Nanobody design against the flagellar assembly factor FliW

The target, bacterial FliW: MSMQTTRFGKVEIDDSQVLTLPSGLLGFSNERHFVLLNDEEPESPFQWLHSMDTPDLAFVVMAPTYAYSDYHINLNEDHLRKLEAESADQIQVRCILTMARELSSITINLQGPILLNLEKRIGMQLVIPDGKYNTRHPLFGEQSASSSERKEQNSEKLHGKNKRKAVS

The starting nanobody: QVKLQQSGGGLVQPGGSLRLSCAASESVSNVLMMGWYRQAPGNQRELVATIMLNGRTHYADSVKGRFTISRDNAKNTVYLQMNNLEPGDTAVYYCNLVLLDEDPDLAQYWGQGTQVTVSS

Predicted complex (target, then binder):
Amino acid sequence: MSMQTTRFGKVEIDDSQVLTLPSGLLGFSNERHFVLLNDEEPESPFQWLHSMDTPDLAFVVMAPTYAYSDYHINLNEDHLRKLEAESADQIQVRCILTMARELSSITINLQGPILLNLEKRIGMQLVIPDGKYNTRHPLFGEQSASSSERKEQNSEKLHGKNKRKAVS
Amino acid sequence: QVKLQQSGGGLVQPGGSLRLSCAASESVSNVLMMGWYRQAPGNQRELVATIMLNGRTHYADSVKGRFTISRDNAKNTVYLQMNNLEPGDTAVYYCNLVLLDEDPDLAQYWGQGTQVTVSS
């Protein structure tokens, strides 16, 4: 089958590529059929989760461990049942990026991961309760590169803005 | 139009080392990520290692501890240092560059491929 896209023009899609999200995405509950583009060969950390029905609706997604290596979520039996999975090992995670003109302003939504069972072609967006993850984590977190010399000088405690220490 | 030129590779005995290089043809300012992939005959191309703009790296489990990805921004070059090579590392290695274009969107570029052969 083919679908029309604003970004890629007309794209040929095999029926086996279609992902079904029965509840859609947050804010897009009526969009239930998607395809991951740019994932066939070679495998890429960056992909487009594209609507099958809306030509200009696509989300840039990435496996979150490429940006935050200790990212972790616990799946319960209800999650596995909804994803038709026997174990968490069958589930892949993608997080939506908010693109921006400046690289330093690009963010990743770690609070709303998209869970995919690629064998069953079914998915859901999970909303993680408030805590260590939010919807606007910097994609290029500044603390990771310079944390080695971040000694306890505490001399540059930028008031209210440098919560960077939480990451390790 | 960005072009990626790869160098390095070749034949090496098990336990040996190689260093791969991949240079962009011109200065590229909006690079989000550079990476190395590999493809053995009969297999799909697989990710080996990535390096993000901020220096954060990610490695496939099969190469962790043996391979190191690095970059030289002044030379627009990414490197893959491969140590303690095994016959299973035999493949064509491809470099990849992901940059942010003007609408902010992703554009990808690929090198031509470099053969690495590990055999006794």
């Amino acid at each position: 089958m083919s679908m029309q896209t604003t970004r890629f023009g007309k794209v040929e899609i095999d029926d086996s590529q279609v992902l079904t999200l029965p509840s859609g995405l947050l804010g897009f509950s009526n969009e239930r059929h998607f395809v991951l583009l740019n994932d066939e060969e070679p495998e890429s950390p960056f992909q487009w989760l594209h609507s099958m029905d809306t030509p200009d609706l696509a989300f840039v997604v990435m496996a979150p461990t490429y940006a935050y290596s200790d990212y972790h979520i616990n799946l319960n039996e209800d999650h596995l049942r909804k994803l038709e999975a026997e174990s968490a090992d069958q589930i892949q995670v993608r997080c939506i990026l908010t693109m921006a003109r400046e690289l330093s302003s690009i963010t990743i939504n770690l609070q709303g991961p998209i869970l995919l069972n690629l064998e069953k072609r079914i998915g859901m967006q999970l909303v993680i309760p408030d805590g260590k993850y939010n919807t606007r984590h910097p994609l290029f977190g500044e603390q990771s590169a310079s944390s080695s010399e971040r000694k306890e000088q505490n001399s540059e405690k930028l008031h209210g803005k440098n919560k960077r220490k939480a990451v390790s | 139009q960005v072009k990626l030129q790869q160098s390095g590779g070749g034949l090496v005995q098990p336990g040996g080392s190689l260093r791969l290089s991949c240079a962009a043809s011109e200065s590229v300012s909006n690079v989000l990520m550079m990476g190395w992939y590999r493809q053995a005959p009969g297999n799909q191309r697989e990710l080996v290692a990535t390096i993000m703009l901020n220096g954060r790296t990610h490695y496939a489990d099969s190469v962790k501890g043996r391979f190191t990805i690095s970059r030289d921004n002044a030379k627009n070059t990414v490197y893959l240092q491969m140590n303690n090579l095994e016959p299973g590392d035999t493949a064509v290695y491809y470099c990849n560059l992901v940059l942010l274009d003007e609408d902010p969107d992703l554009a990808q570029y690929w090198g031509q491929g470099t053969q690495v052969t590990v055999s006794s």

The site combines a hydrophobic patch around target P45, F46 and V60, a helix bearing Y66 and A67, and loops carrying R7, M99 to L103, L139 and F140. Numbering is sequential along each chain and follows no antibody scheme. All structures and outcomes come from computational prediction, and none is measured in an assay. Every mutation is in the binder, and each variant is made from, and compared with, the best design so far.

1. What does L53G+H58F do in CDR2? The variant is predicted to bind more tightly and becomes the best design so far. Binder L53 lies against target L103 and F140, whereas glycine only grazes F140. At binder position 58, phenylalanine keeps histidine's contact with target Y66. A less polar ring may suit that tyrosine better, though the two mutations cannot be judged separately.

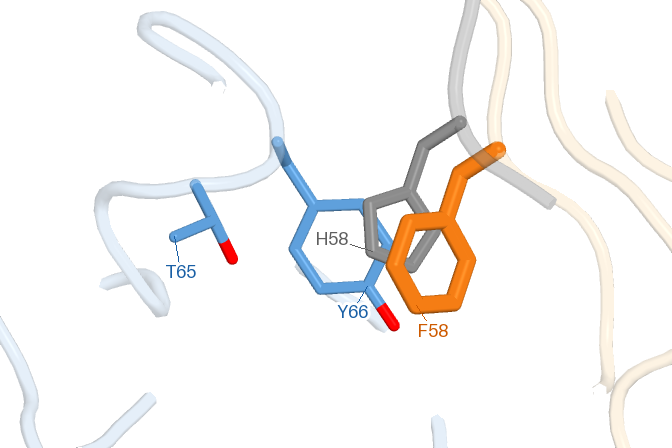
H58F beside target T65 and Y66, with the old side chain in gray, the new one in orange and target residues in blue. Throughout, dashed lines are the polar contacts of just the one model drawn; the text goes by what most predictions agree on, which may be fewer bonds.

2. How does N54D+V98I+E102D fare? Predicted binding is stronger, and all three mutations carry forward. Each keeps its partner: binder D54 in CDR2 meets target F140, while in CDR3 I98 meets target F46 and the D102 backbone hydrogen-bonds to target R101. Binder T50 also gains target Y66, and binder M52 gains target A67 and L139. The larger isoleucine may fill the space beside the phenylalanine better, but no mutation can take the credit alone.

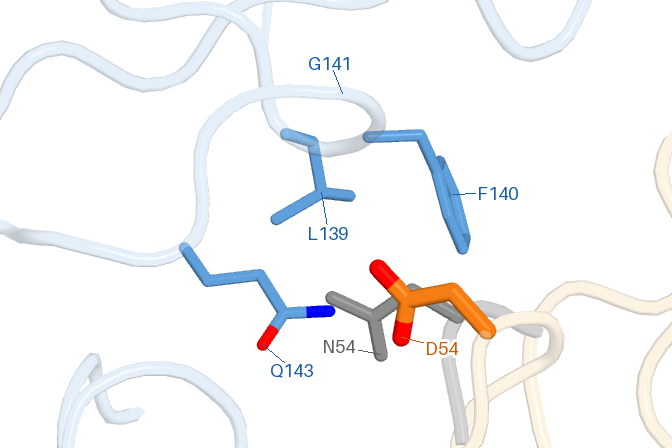
N54D near target L139, F140, G141 and Q143.

3. What follows from F58V+P104W+L106I? The variant is predicted to bind more weakly. In CDR2, valine still reaches target Y66, but without an aromatic face. In CDR3, tryptophan keeps proline's contacts with target A100 and R101 and loses M99, while isoleucine adds target V60 to leucine's partners. Binder L100 also leaves target R101 and E102. The lost ring or a poorer fit of CDR3 could be responsible.

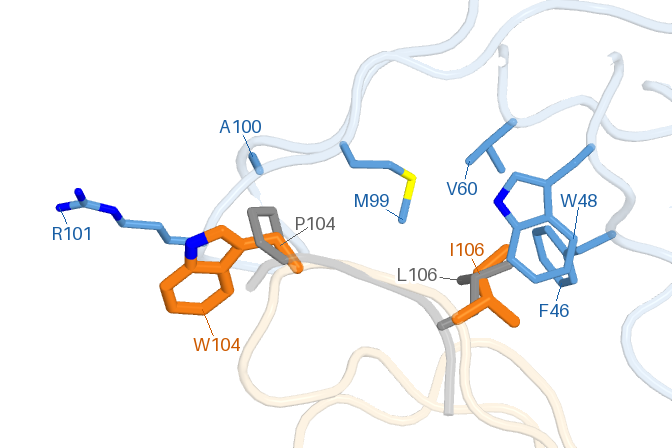
L106I and P104W with target F46, W48, V60 and M99 to R101.

4. What is the effect of M33I+T50I? The pair is expected to hurt. In CDR1, binder I33 touches target P45 and F46 just as methionine does, and in CDR2, I50 adds target P45 to threonine's contact with Y66. Elsewhere, binder M52 loses target A67 and binder R56 loses target Q143. The isoleucines may disturb how CDR2 sits, although their own contacts do not explain the result.

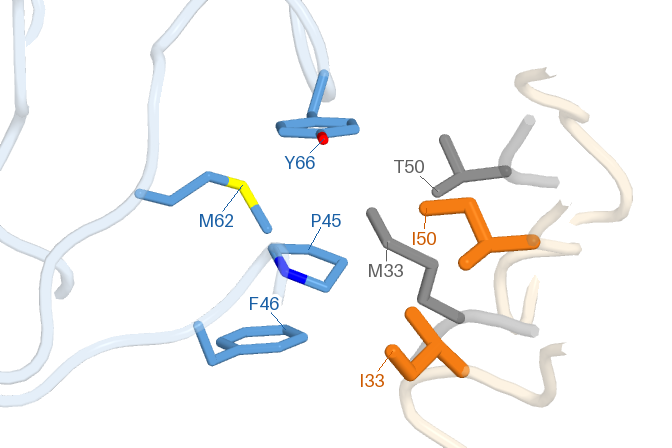
M33I and T50I with target P45, F46, M62 and Y66.

5. How does L100W+L106W play out in CDR3? It is computed to be unfavorable. Binder L100 lies among target R101, E102, L103 and I106; tryptophan keeps only L103 of these, moving toward M99 and hydrogen-bonding to the A100 backbone. Binder W106 stays with target F46 and W48 but trades M99 for Q47 and V60. The pose shifts, suggesting that the two large rings do not fit where the leucines sit.

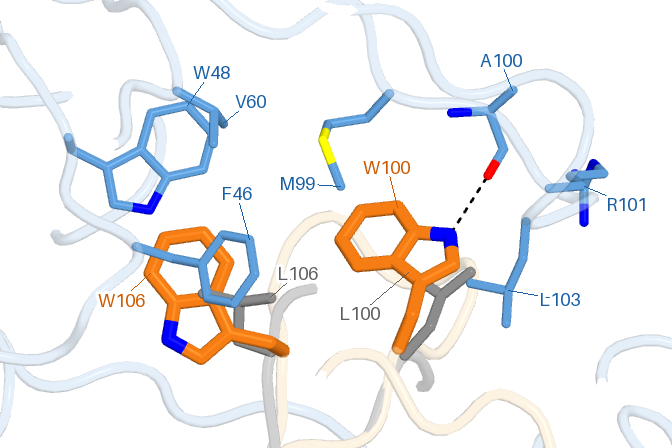
L106W and L100W near target F46, W48, M99 and L103, with the old binder laid onto the new pose.

6. What happens with M52I+D54A in CDR2? Predicted binding is weaker. Binder I52 keeps methionine's contacts with target L139 and F140 but exchanges A67 for Y66. Alanine loses aspartate's contact with target F140 and finds no steady replacement. Binder R56 also gives up its hydrogen bond to the target A67 backbone and bonds to Y68 instead. The longer original side chains may seat this loop better.

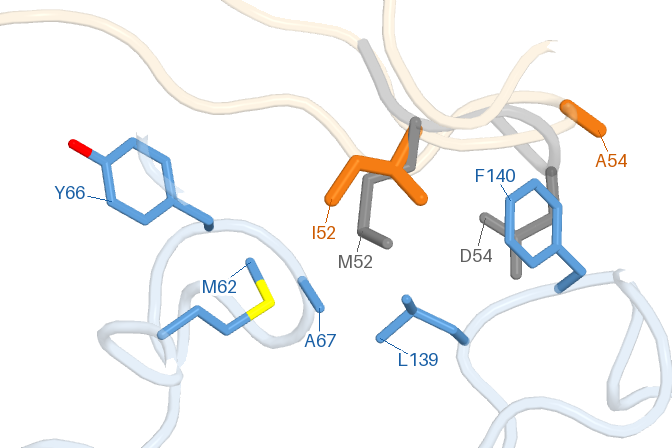
M52I and D54A near target Y66, A67, L139 and F140, with the old binder laid onto the new pose.

7. What comes of N30W+Q108H? Predicted binding is about the same, and neither mutation is kept. In CDR1, binder N30 only brushes target L103, whereas tryptophan reaches K151 and Q153 in the target's polar tail. In CDR3, histidine replaces glutamine's hydrogen bond to target S44 with a contact to E40, and the pose shifts. These peripheral contacts may be worth little, or gains and losses may cancel.

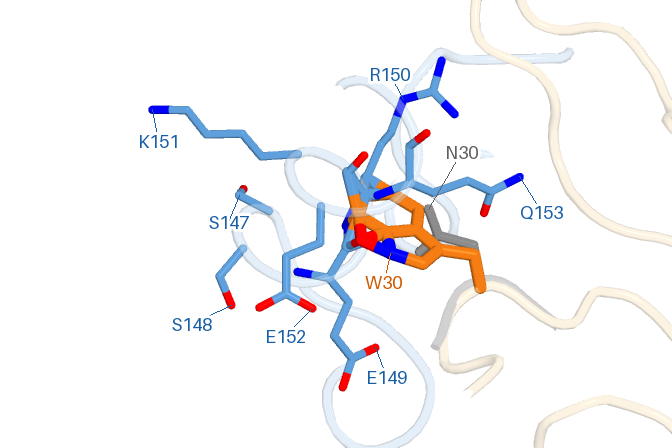
N30W beside target S147 to Q153, with the old binder laid onto the new pose.

8. Where does L32M+R56Y+I98T lead? The predicted effect is negative. In CDR1, methionine keeps target F140 but swaps L103 for F46 and M99. In CDR2, binder R56 hydrogen-bonds to the backbone of target A67 and L139, tying together two parts of the site, while tyrosine bonds to S69 instead. In CDR3, threonine still meets target F46 but puts a hydroxyl by its ring. Any of these changes could contribute.

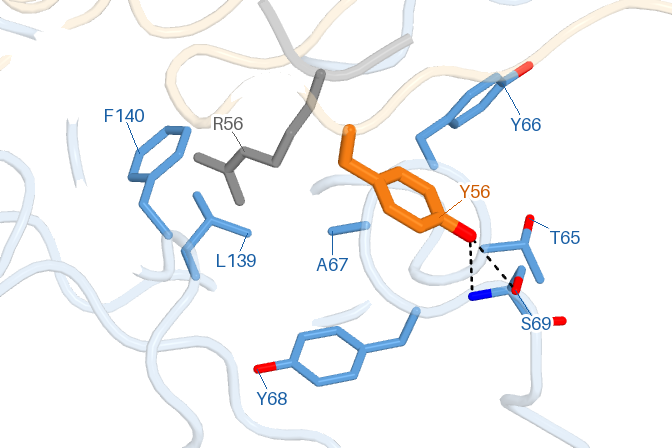
R56Y among target T65 to S69, L139 and F140.

9. How does N30S+T50S+I98S compare? It is predicted to bind more weakly. Binder S30 in CDR1 makes firmer contact with target L103 than asparagine does. In CDR2, however, serine lacks threonine's methyl group and loses target Y66. In CDR3, S98 still touches target F46 with much less nonpolar surface than isoleucine offers. Poorer coverage of these aromatic rings is a plausible cause.

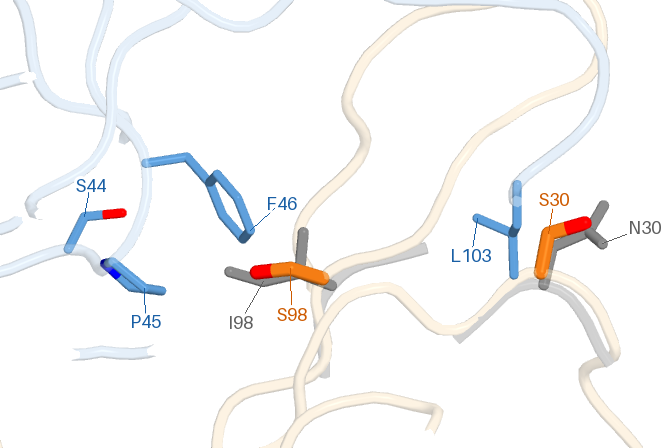
I98S and N30S with target S44, P45, F46 and L103.

10. What does L32W+L100W+D103E do? Predicted binding is far weaker. The model cannot place this variant reliably, so its new contacts are unknown. Beforehand, binder L32 in CDR1 and L100 in CDR3 both lie against target L103, while binder D103 only skims target R101. Two tryptophans around the same target leucine may be too crowded, but that remains a guess.

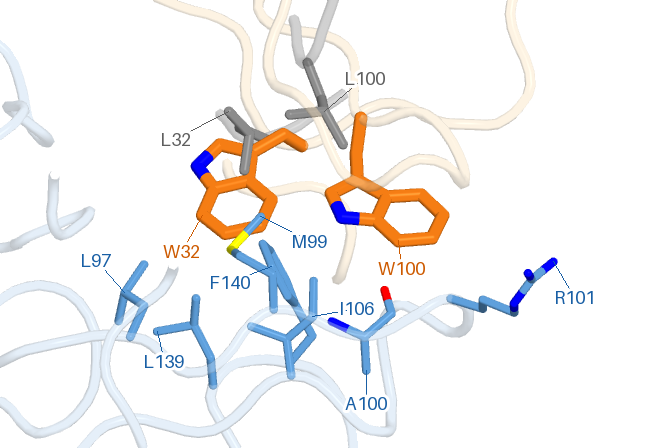
L100W and L32W near target M99 to R101, I106 and F140.

11. What is the result of R56S+I98L+L100I? It is computed to be strongly unfavorable. Binder S56 in CDR2 retains none of arginine's contacts. In CDR3, L98 still meets target F46, but I100 loses target R101, E102 and L103, keeping I106 and adding M99. The pose shifts, and binder L47 and T50 both leave target Y66. The short serine may be costly, and so may the altered branching of the two hydrophobic side chains.

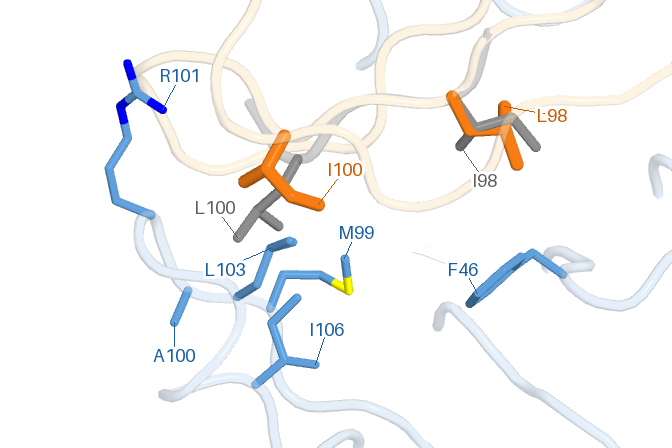
L100I and I98L near target F46, M99, L103 and I106, with the old binder laid onto the new pose.

12. How does T50I+F58L+L100N turn out? The variant is predicted to bind much more weakly, and no dependable arrangement of the complex emerges. It alters two CDR2 residues that touch target Y66, removing the ring from one, and puts a polar amide in place of the CDR3 leucine beside target L103 and I106. Disturbing both regions at once may explain the loss, but there are no new contacts to check.

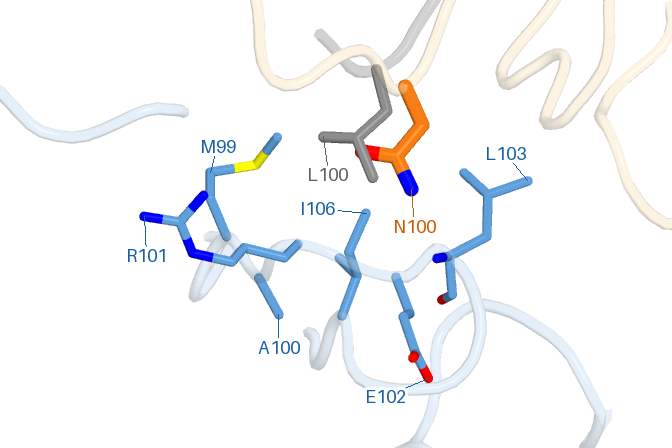
L100N near target M99 to L103 and I106, with the variant laid onto the earlier design's pose.

13. What about S29W+G53T+R56M? It is expected to hurt greatly. In CDR1, binder S29 grazes target L103, while tryptophan finds no steady partner. In CDR2, threonine touches target F140 more than glycine does, and methionine stays beside target A67 but cannot make arginine's hydrogen bonds. The pose shifts. The loop may need glycine's flexibility or a positive charge at binder position 56, though the contacts do not settle which.

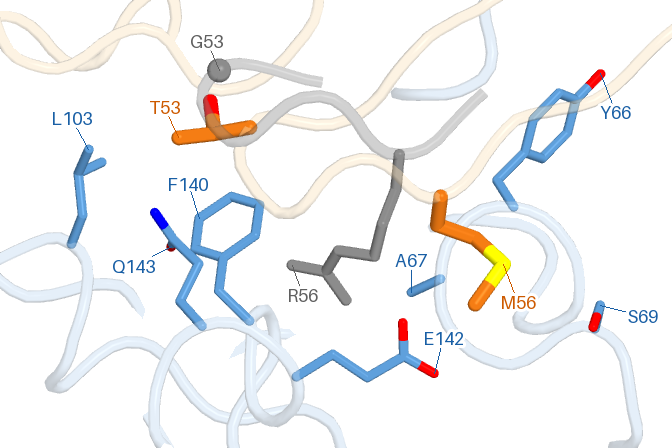
R56M and G53T near target A67, S69, F140 and Q143.

14. What does V31I+M33A+P104L bring? The predicted effect is neutral, and the best design so far stands. In CDR1, binder I31 is as marginal as valine, while alanine loses methionine's contact with target P45 and only brushes F46. In CDR3, leucine meets target M99, A100 and R101 just as proline does. The pose shifts and binder M52 reaches target F46, perhaps making up for the smaller alanine.

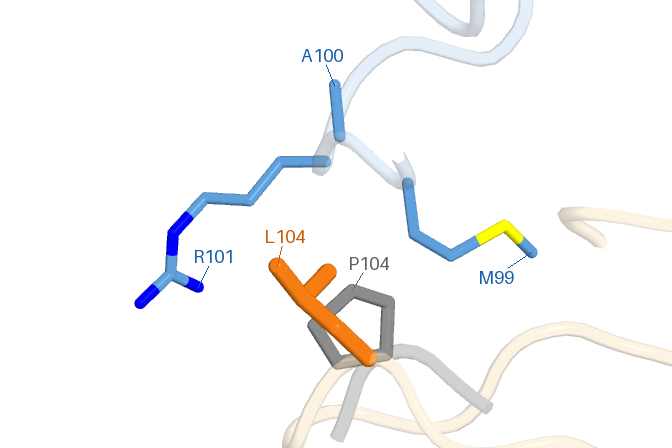
P104L against target M99, A100 and R101.

15. How does D105N+L106P+Q108N fare in CDR3? It is computed to be favorable and becomes the best design so far. Binder N105 touches target R7 and W48, and binder D103 takes over the salt bridge to R7. Proline keeps leucine's contacts with target F46, W48 and M99 and adds V60. Binder N108 lacks glutamine's hydrogen bond to target S44. Proline may stiffen the loop in a shape that suits the hydrophobic patch, though its share is not isolated.

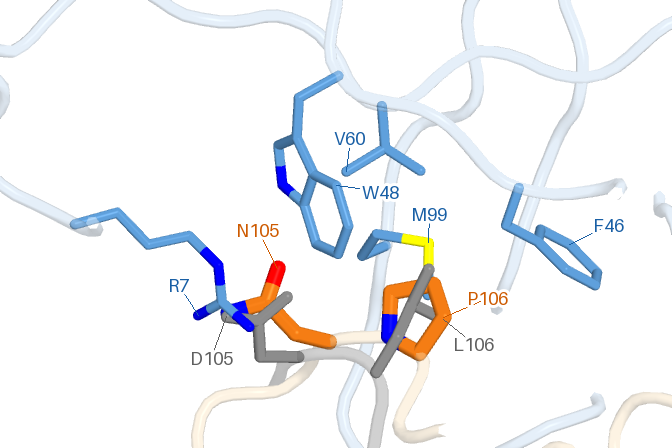
L106P and D105N with target R7, F46, W48, V60 and M99.

16. What is the effect of N30R+D102E? Predicted binding is essentially unchanged, so the pair is not adopted. In CDR1, arginine firms up asparagine's faint contact with target L103 and hydrogen-bonds to the target R101 backbone. In CDR3, binder D102 only skims target R101, and glutamate has no steady partner. A hydrogen bond at the rim may add little because water competes for it.

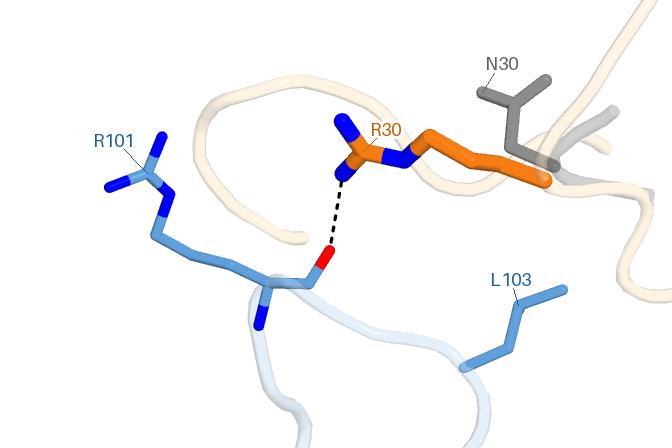
N30R beside target R101 and L103.

17. What follows from L32F+F58M+N108T? The combination is expected to hurt. In CDR1, phenylalanine keeps leucine's partners, target F46, L103 and F140, and adds I106 and L139. Binder M58 in CDR2 still meets target T65 and Y66, while T108 in CDR3 loses asparagine's already faint contacts. Binder M33 leaves target F46, and binder L100 leaves target R101. The new ring may displace its neighbors, or the ring removed from CDR2 may be missed.

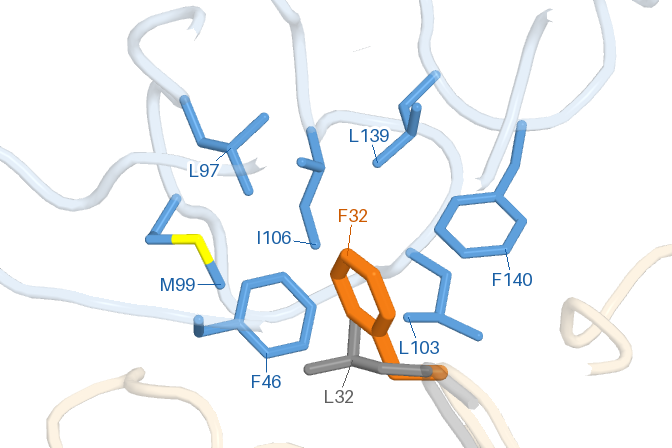
L32F among target F46, L103, I106, L139 and F140.

18. How does R56K+P104L+N105D compare? It is predicted to bind about as tightly and is not kept. In CDR2, lysine retains the positive charge and the contact with target A67, but not arginine's hydrogen bonds to the target backbone. In CDR3, leucine again matches proline's contacts, and aspartate adds a salt bridge to target R7. Either those hydrogen bonds are dispensable or other changes offset their loss.

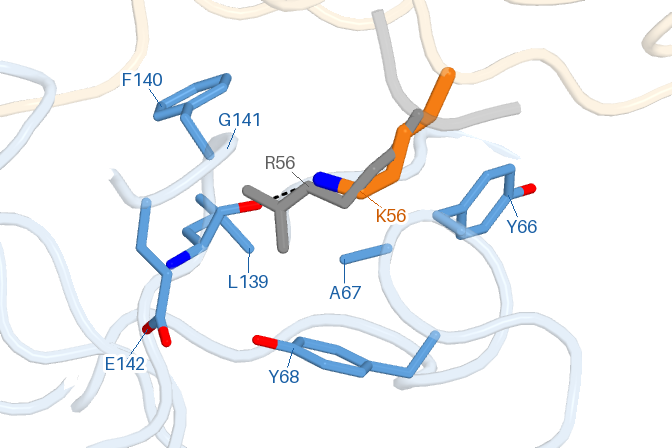
R56K near target Y66 to Y68 and L139 to E142.

The best design overall is variant 15, which carries L53G+N54D+H58F+V98I+E102D+D105N+L106P+Q108N. It has a confidently modelled interface and is predicted to bind far more tightly than the starting nanobody.

Its sequence: QVKLQQSGGGLVQPGGSLRLSCAASESVSNVLMMGWYRQAPGNQRELVATIMGDGRTFYADSVKGRFTISRDNAKNTVYLQMNNLEPGDTAVYYCNLILLDDDPNPANYWGQGTQVTVSS

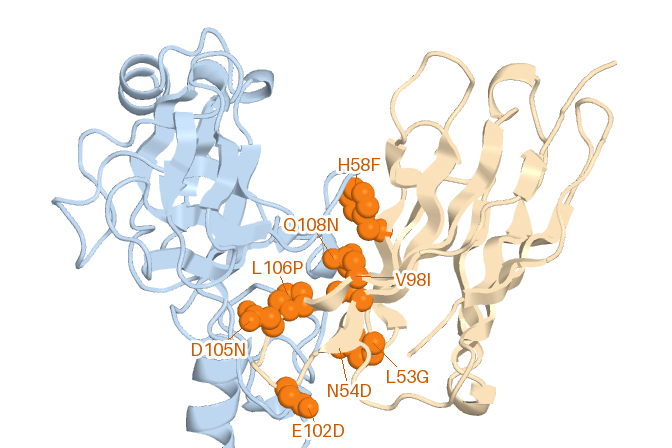
The final complex, with the target in pale blue, the binder in pale orange and side chains that differ from the start as orange spheres.

Because mutations always come in groups, the preferences at each position are inferences. The predictions favor moderately sized nonpolar side chains at the center of the site: binder I98 against target P45 and F46, P106 against target F46, W48, V60 and M99, and L32 and L100 around target L103. Proline or leucine appears acceptable at binder position 104.

In CDR2, they favor an aromatic F58 and the small T50 beside target Y66, with M52, G53 and D54 near target F140. Binder position 56 seems to need a long, positively charged side chain by target A67, with arginine retained and lysine apparently tolerated. An acidic CDR3 residue, at 103 or 105, pairs with target R7.

The predictions argue against tryptophan at binder positions 32, 100 and 106, small polar residues at 98, replacing L100, and removing the ring at 58 or the charge at 56. Extra contacts at the rim, such as those from binder position 30, bring no clear predicted gain.